The target is a YdhG-like domain-containing protein from Bacillales.

Target sequence: MLDIFTDTTGYEAKMWGPSIIGFGSYHYKYKTGHEGDAPLVGFSPRKAKISLYLMLDESVREELLPKLGKHTSGKTCVYINKLEDIDIEVLKALINQSIKFLKETYPD

Starting minibinder sequence: GPDEEQLALERPPLYMLIAMLADQAEDIVYLFGEVSEEFAELLRILKETYYGDDENPDFTEVFDQLRRLNALVMEYAARAQ

Computed backbone of the complex, before any changes:
Amino acid sequence: MLDIFTDTTGYEAKMWGPSIIGFGSYHYKYKTGHEGDAPLVGFSPRKAKISLYLMLDESVREELLPKLGKHTSGKTCVYINKLEDIDIEVLKALINQSIKFLKETYPD
Amino acid sequence: GPDEEQLALERPPLYMLIAMLADQAEDIVYLFGEVSEEFAELLRILKETYYGDDENPDFTEVFDQLRRLNALVMEYAARAQ
């Protein structure tokens, strides 16, 4: 997992808090005045699953997620049981789409 | 209008912040076995925002909840060292 994200993104891994492995960063600032930094993509190995932190627009979710393999998803995150359940080339495409989405939404 | 367009762009990143913190908080619960009532309530509320049907969350309220739960997560994480 770590090598896939490193090689795909070109970023070195960084811990974001106690359990999130993140790659790259962006700065957000909301109209409420709240601001901070977050990773462009990341993952967290958990006891029974891996959380994938991928920001995907609707068209990418509709086109690429069905091709990923065995997964579940929430409003934003994707959850897999193990790397063997998914297509690595689809994962790489999703990683690149998350970076594209965030760089377009939060340009530097 | 413009406010609705801006909120639609901002809502998905907000949900990602919730998901990331909730995952970290759940790891704390697993590690320690029990947490304060405030920790548990904040985690419950934020998970309800993320997994529930609330399509128009109050950004100020959610950020206040995120800040407080993050502080508690970091306090527990420091105890594990």

Every structure and effect reported here comes from computational prediction rather than measurement.

The first variant carries F63Q, in binder helix 3, where Phe63 rests against target Tyr28, Tyr30 and His34. The mutation is predicted to leave binding about unchanged, so the starting design remains the running best. Gln63 loses Tyr28, keeps the other two partners and hydrogen-bonds to target Thr32, which may offset the lost aromatic packing.

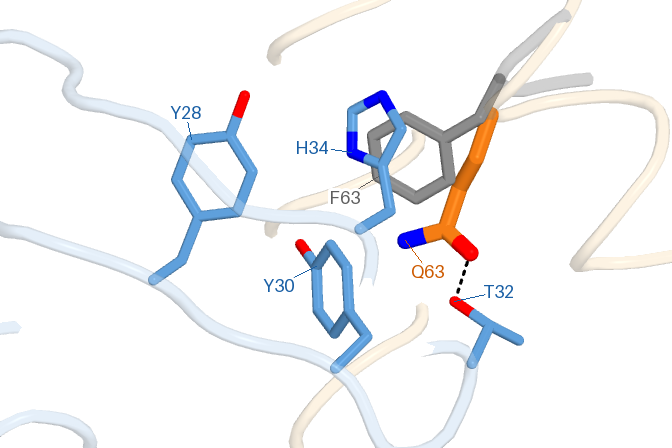
F63Q with target Tyr28, Tyr30, Thr32 and His34; in close-ups the old side chain is gray, the new one orange and target residues blue. Dashes in these pictures mark polar contacts in a single prediction; a bond that most other predictions lack is treated as absent in the text.

P12K replaces a proline in binder helix 1 that only grazes target Met55 and Thr76. The binder with P12K is predicted to outbind the running best and takes its place, so later variants carry Lys12. The lysine forms a salt bridge with target Glu58 and a hydrogen bond to the backbone of target Leu56, while binder Leu9 gains contact with target Phe101. The benefit probably comes from a long, positively charged side chain reaching polar partners unavailable to proline.

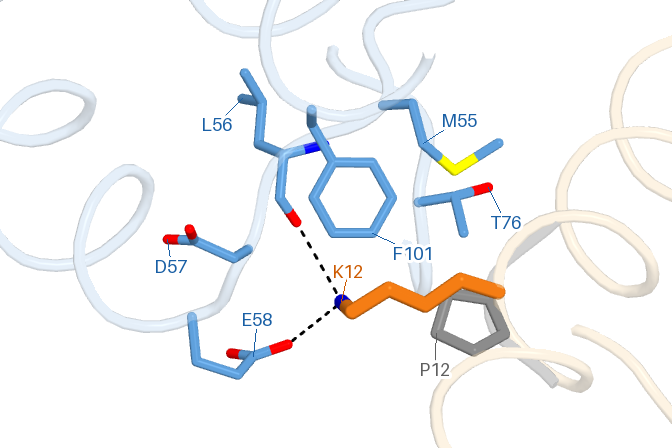
P12K with target Met55, Leu56, Glu58, Thr76 and Phe101.

D54F alters a binder loop residue with no stable target contact. The modelled interaction keeps roughly the strength of the running best, and the mutation is not retained. Phe54 merely brushes target Lys75, so the ring apparently finds little surface to bury against.

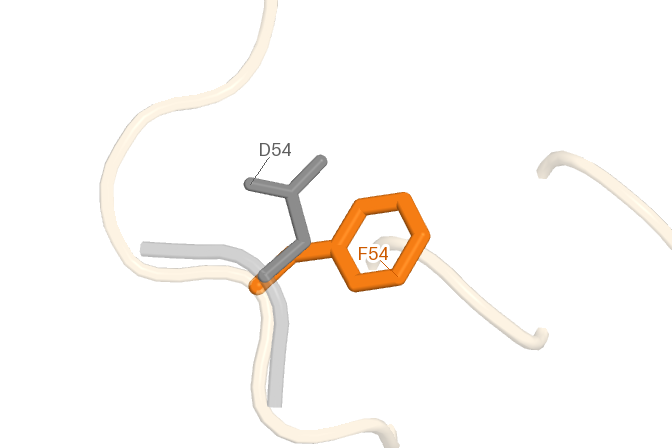
D54F, with no target residue near enough to be drawn.

Y30D removes a ring in binder helix 1 that lies against target Lys47. Benchmarked against the running best, the variant ranks about equally for predicted binding and is set aside. Despite its complementary charge, Asp30 hardly reaches Lys47, and the ring's packing appears dispensable.

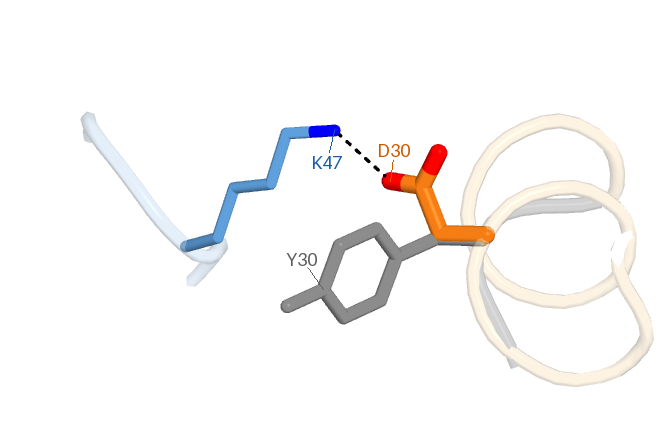
Binder mutation Y30D with target Lys47.

T60D lies in binder helix 3, where Thr60 makes only marginal contact with target Thr32 and His34. Upon this mutation, the complex is expected to form about as readily as with the running best, which keeps Thr60. Asp60 gains a hydrogen bond to His34, perhaps worth little more than the bonds to water it replaces.

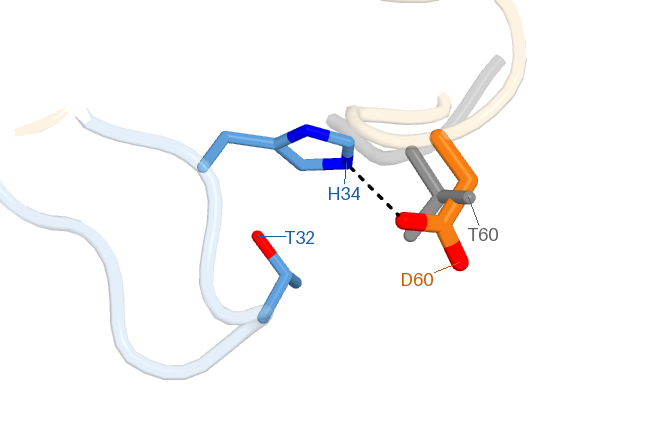
T60D with target Thr32 and His34.

P13K replaces a proline in binder helix 1 that sits against target Met55 and Tyr106. The computed interaction is essentially unaffected, and the running best stands. Lys13 lies along target Tyr26, Tyr28, Tyr30 and Tyr106 and hydrogen-bonds to the last, while binder Lys12 picks up Met55. The cost of partly burying a charge among these rings may cancel the added contacts.

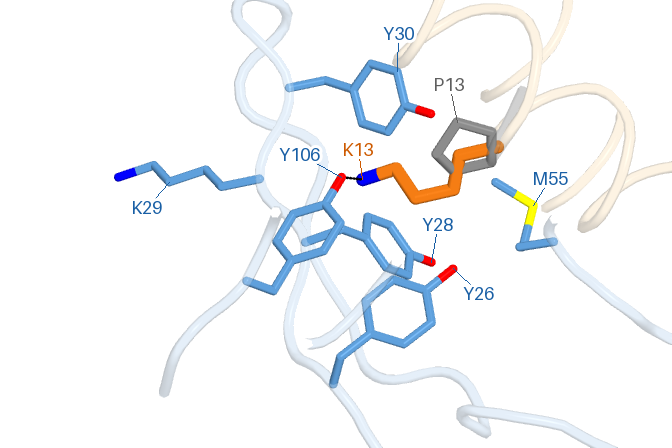
P13K with target Tyr26, Tyr28, Tyr30, Met55 and Tyr106.

D27G deletes a side chain in binder helix 1 that hydrogen-bonds to target Ser19 and forms a salt bridge with target Arg46. Against the running best, it is predicted to leave binding much the same and is not adopted. Gly27 has only a faint contact with Arg46, and binder Tyr51 gains a hydrogen bond to target Tyr79. Binder Asp23 and Glu26 also pair with Arg46, which may make Asp27 redundant.

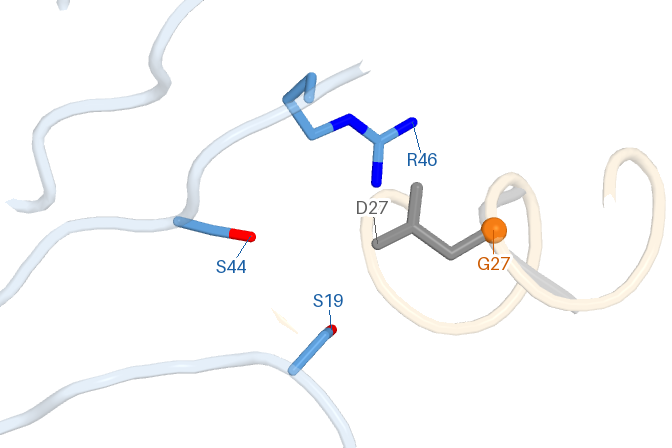
D27G with target Ser19, Ser44 and Arg46.

E10A shortens Glu10 in binder helix 1, which leans on target Tyr30 and hydrogen-bonds to it through the binder backbone. The binder with E10A roughly matches the running best in predicted affinity, and Glu10 stays. Ala10 preserves both contacts, suggesting that neither needs the carboxylate.

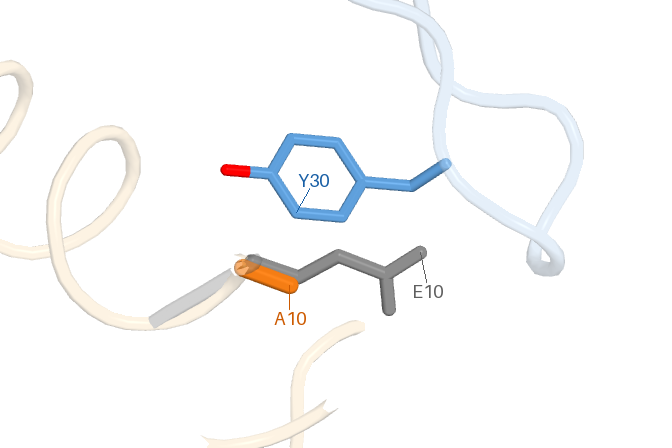
E10A with target Tyr30.

E10K reverses the charge of the same glutamate beside target Tyr30. The variant's computed interaction is about as strong as that of the running best, which remains in place. Lys10 also keeps the packing and the backbone hydrogen bond, so charge seems to matter little here.

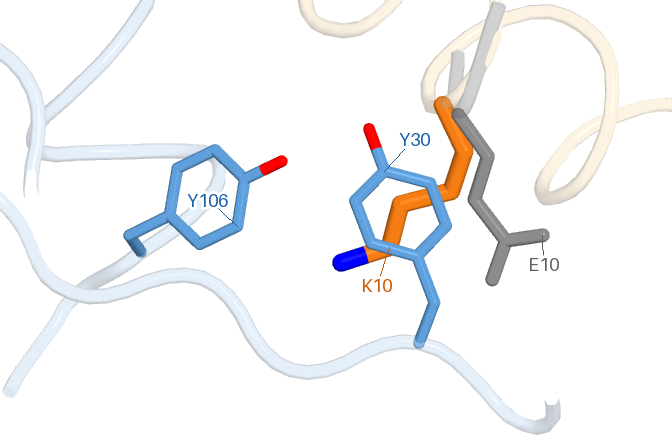
E10K with target Tyr30 and Tyr106.

M16E falls in binder helix 1, where Met16 nestles among target Tyr53, Leu54, Met55, Thr76 and Cys77. Compared with the running best, the variant ranks lower for predicted binding and is dropped. Glu16 still touches Tyr53 and Met55 and hydrogen-bonds to Thr76, but loses Leu54 and Cys77. This largely nonpolar pocket probably compensates a carboxylate poorly for shedding its water, and new packing by binder Leu9, Lys12 and Pro13 does not make up the difference.

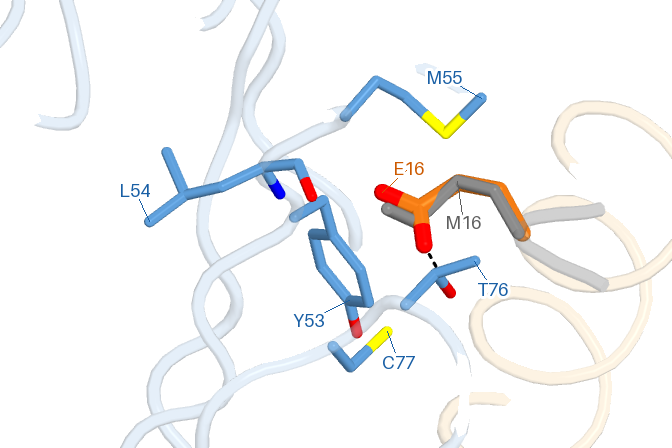
M16E with target Tyr53, Leu54, Met55, Thr76 and Cys77.

P13F puts an aromatic ring in place of the binder proline that contacts target Met55 and Tyr106. The complex is predicted to form about as readily as before, so the running best is unchanged. Phe13 keeps both partners and adds target Phe101, Leu102 and Thr105. The contacts do not explain why this wider packing brings no gain.

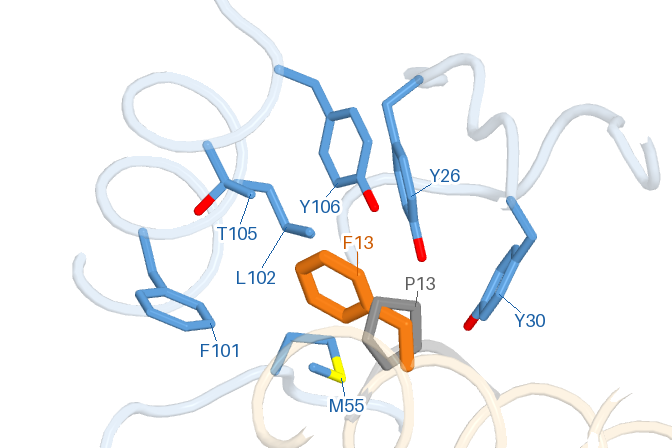
P13F with target Met55, Phe101, Leu102, Thr105 and Tyr106.

Q24M exchanges a glutamine in binder helix 1 that rests on target Pro18 and Ile20. The modelled interaction is largely unaffected relative to the running best, and Gln24 is kept. Met24 holds these contacts and adds target Gly17, suggesting that a flexible chain of similar size fits whether polar or not.

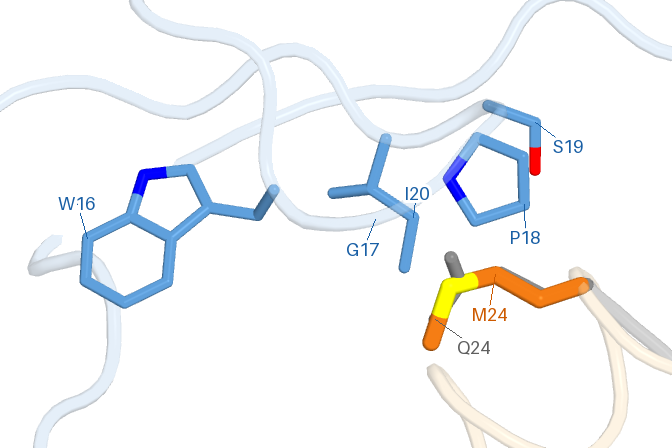
Q24M with target Trp16, Gly17, Pro18, Ser19 and Ile20.

M20F replaces a methionine in binder helix 1 that is seated against target Ile20, Pro39 and Tyr53. Against the running best, it is predicted to give a far poorer binder and is discarded. Phe20 meets the same residues, but binder Asp23 loses its salt bridge to target Arg46, and binder Leu9 and Val73 part from target Phe101 and Pro18, respectively. The rigid ring likely cannot settle as methionine does and so disturbs the wider interface.

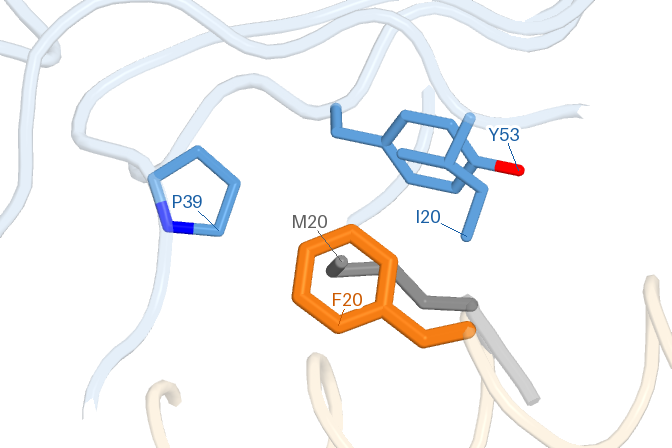
M20F with target Ile20, Pro39 and Tyr53.

E10Y substitutes tyrosine for the binder glutamate that contacts target Tyr30 through packing and a backbone hydrogen bond. The binder with E10Y is expected to underperform the running best by a wide margin and is not pursued. Its placement on the target is too uncertain for new contacts to be assigned. Since alanine and lysine are tolerated, the ring's bulk is a possible cause, but there is no reliable structure to support this.

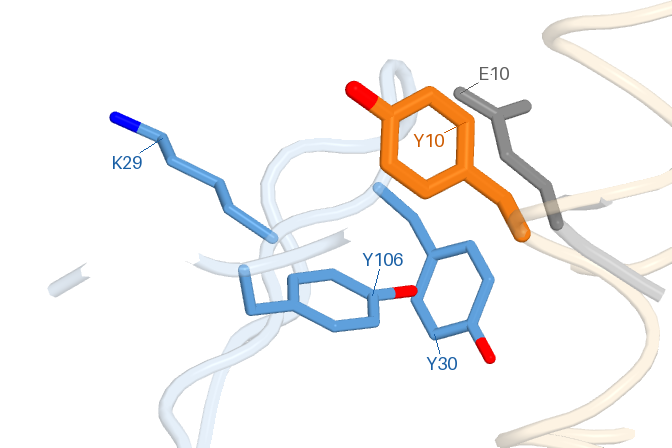
E10Y with target Lys29, Tyr30 and Tyr106.

P13L introduces a branched aliphatic side chain at binder Pro13, next to target Met55 and Tyr106. The predicted interaction gains strength over the running best, and this variant, carrying both Lys12 and Leu13, succeeds it. Leu13 trades the proline's partners for target Tyr26, Tyr28 and Tyr30. Binder Asp3 gains a salt bridge to target Lys31, binder Glu10 bonds to that lysine's backbone, and binder Leu9 reaches target Thr105, although binder Tyr50 loses its backbone hydrogen bond to target Lys75. Removing proline cannot be the whole explanation, since P13K and P13F do that too. Leucine plausibly suits the site because it meets the tyrosine cluster without lysine's charge, whereas phenylalanine settles on a different patch.

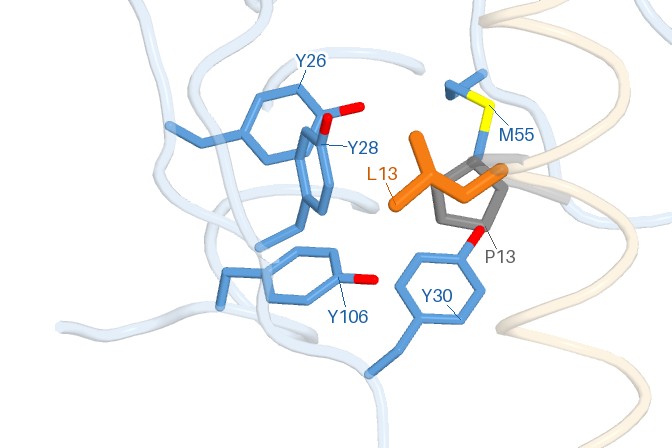
P13L with target Tyr26, Tyr28, Tyr30, Met55 and Tyr106.

Q24Y enlarges binder Gln24, which in the running best lies along target Gly17, Pro18, Ser19 and Ile20. The computed interaction suffers greatly, and the mutation is rejected. Tyr24 contacts target Trp16, Gly17 and Pro18, and the binder shifts, separating its Asp3, Lys12 and Leu13 from target Lys31, Phe101 and Tyr28, respectively. Given that methionine is tolerated, the likely problem is a ring too bulky to fit without displacing helix 1.

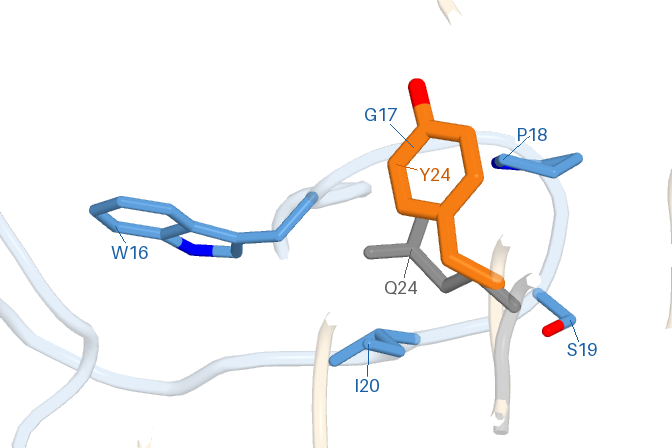
Q24Y with target Trp16, Gly17, Pro18, Ser19 and Ile20.

Y30K replaces binder Tyr30, which now both touches and hydrogen-bonds to target Lys47. Upon this mutation, the complex is expected to form about as readily as with the running best, which is retained. Lys30 makes only glancing contact with Lys47, and binder Asp23 no longer packs against target Tyr53. As with Y30D, the tyrosine appears to contribute little.

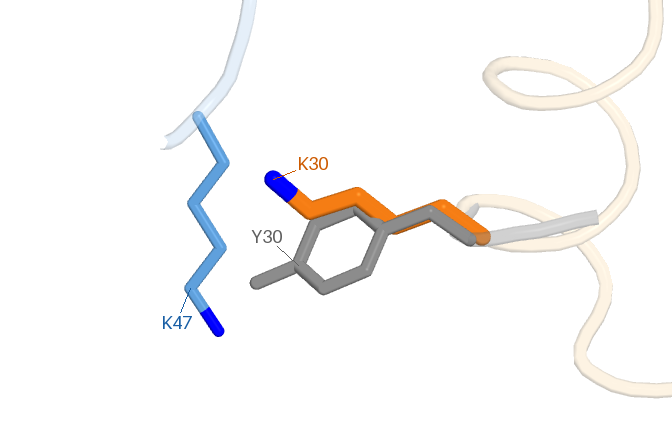
Binder mutation Y30K with target Lys47.

The best design overall carries P12K and P13L. It is predicted to bind far better than the starting design, and its interface is modelled with confidence.

Final sequence: GPDEEQLALERKLLYMLIAMLADQAEDIVYLFGEVSEEFAELLRILKETYYGDDENPDFTEVFDQLRRLNALVMEYAARAQ

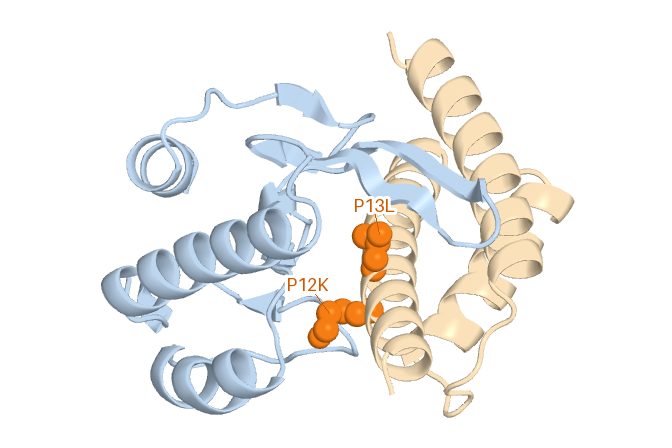
The final complex, with the target in pale blue, the binder in pale orange and the P12K and P13L side chains as orange spheres.

The predictions favor a binder whose helix 1 carries most of the interface, using nonpolar side chains of moderate size. They favor leucine at position 13 against target Tyr26, Tyr28 and Tyr30, methionine at 16 in the pocket around target Leu54 and Cys77, and methionine at 20 against target Ile20, Pro39 and Tyr53. Position 12 benefits from a lysine that reaches target Glu58 and the Leu56 backbone, and position 24 suits a flexible glutamine or methionine. Binder Asp23, which bonds to target Arg46, Ser51 and Tyr53, and binder Tyr50, which bonds to the target backbone from Lys75 to Cys77, also look important, although neither is tested by mutation.

The predictions disfavor a carboxylate at binder position 16 and, more strongly, the aromatic rings tried at 10, 20 and 24. They are largely indifferent to the single changes tried at 27, 30, 54, 60 and 63, and to charge at 10. An added contact is therefore not enough for a predicted gain: the side chain's size, shape and polarity must also suit the patch of target it meets.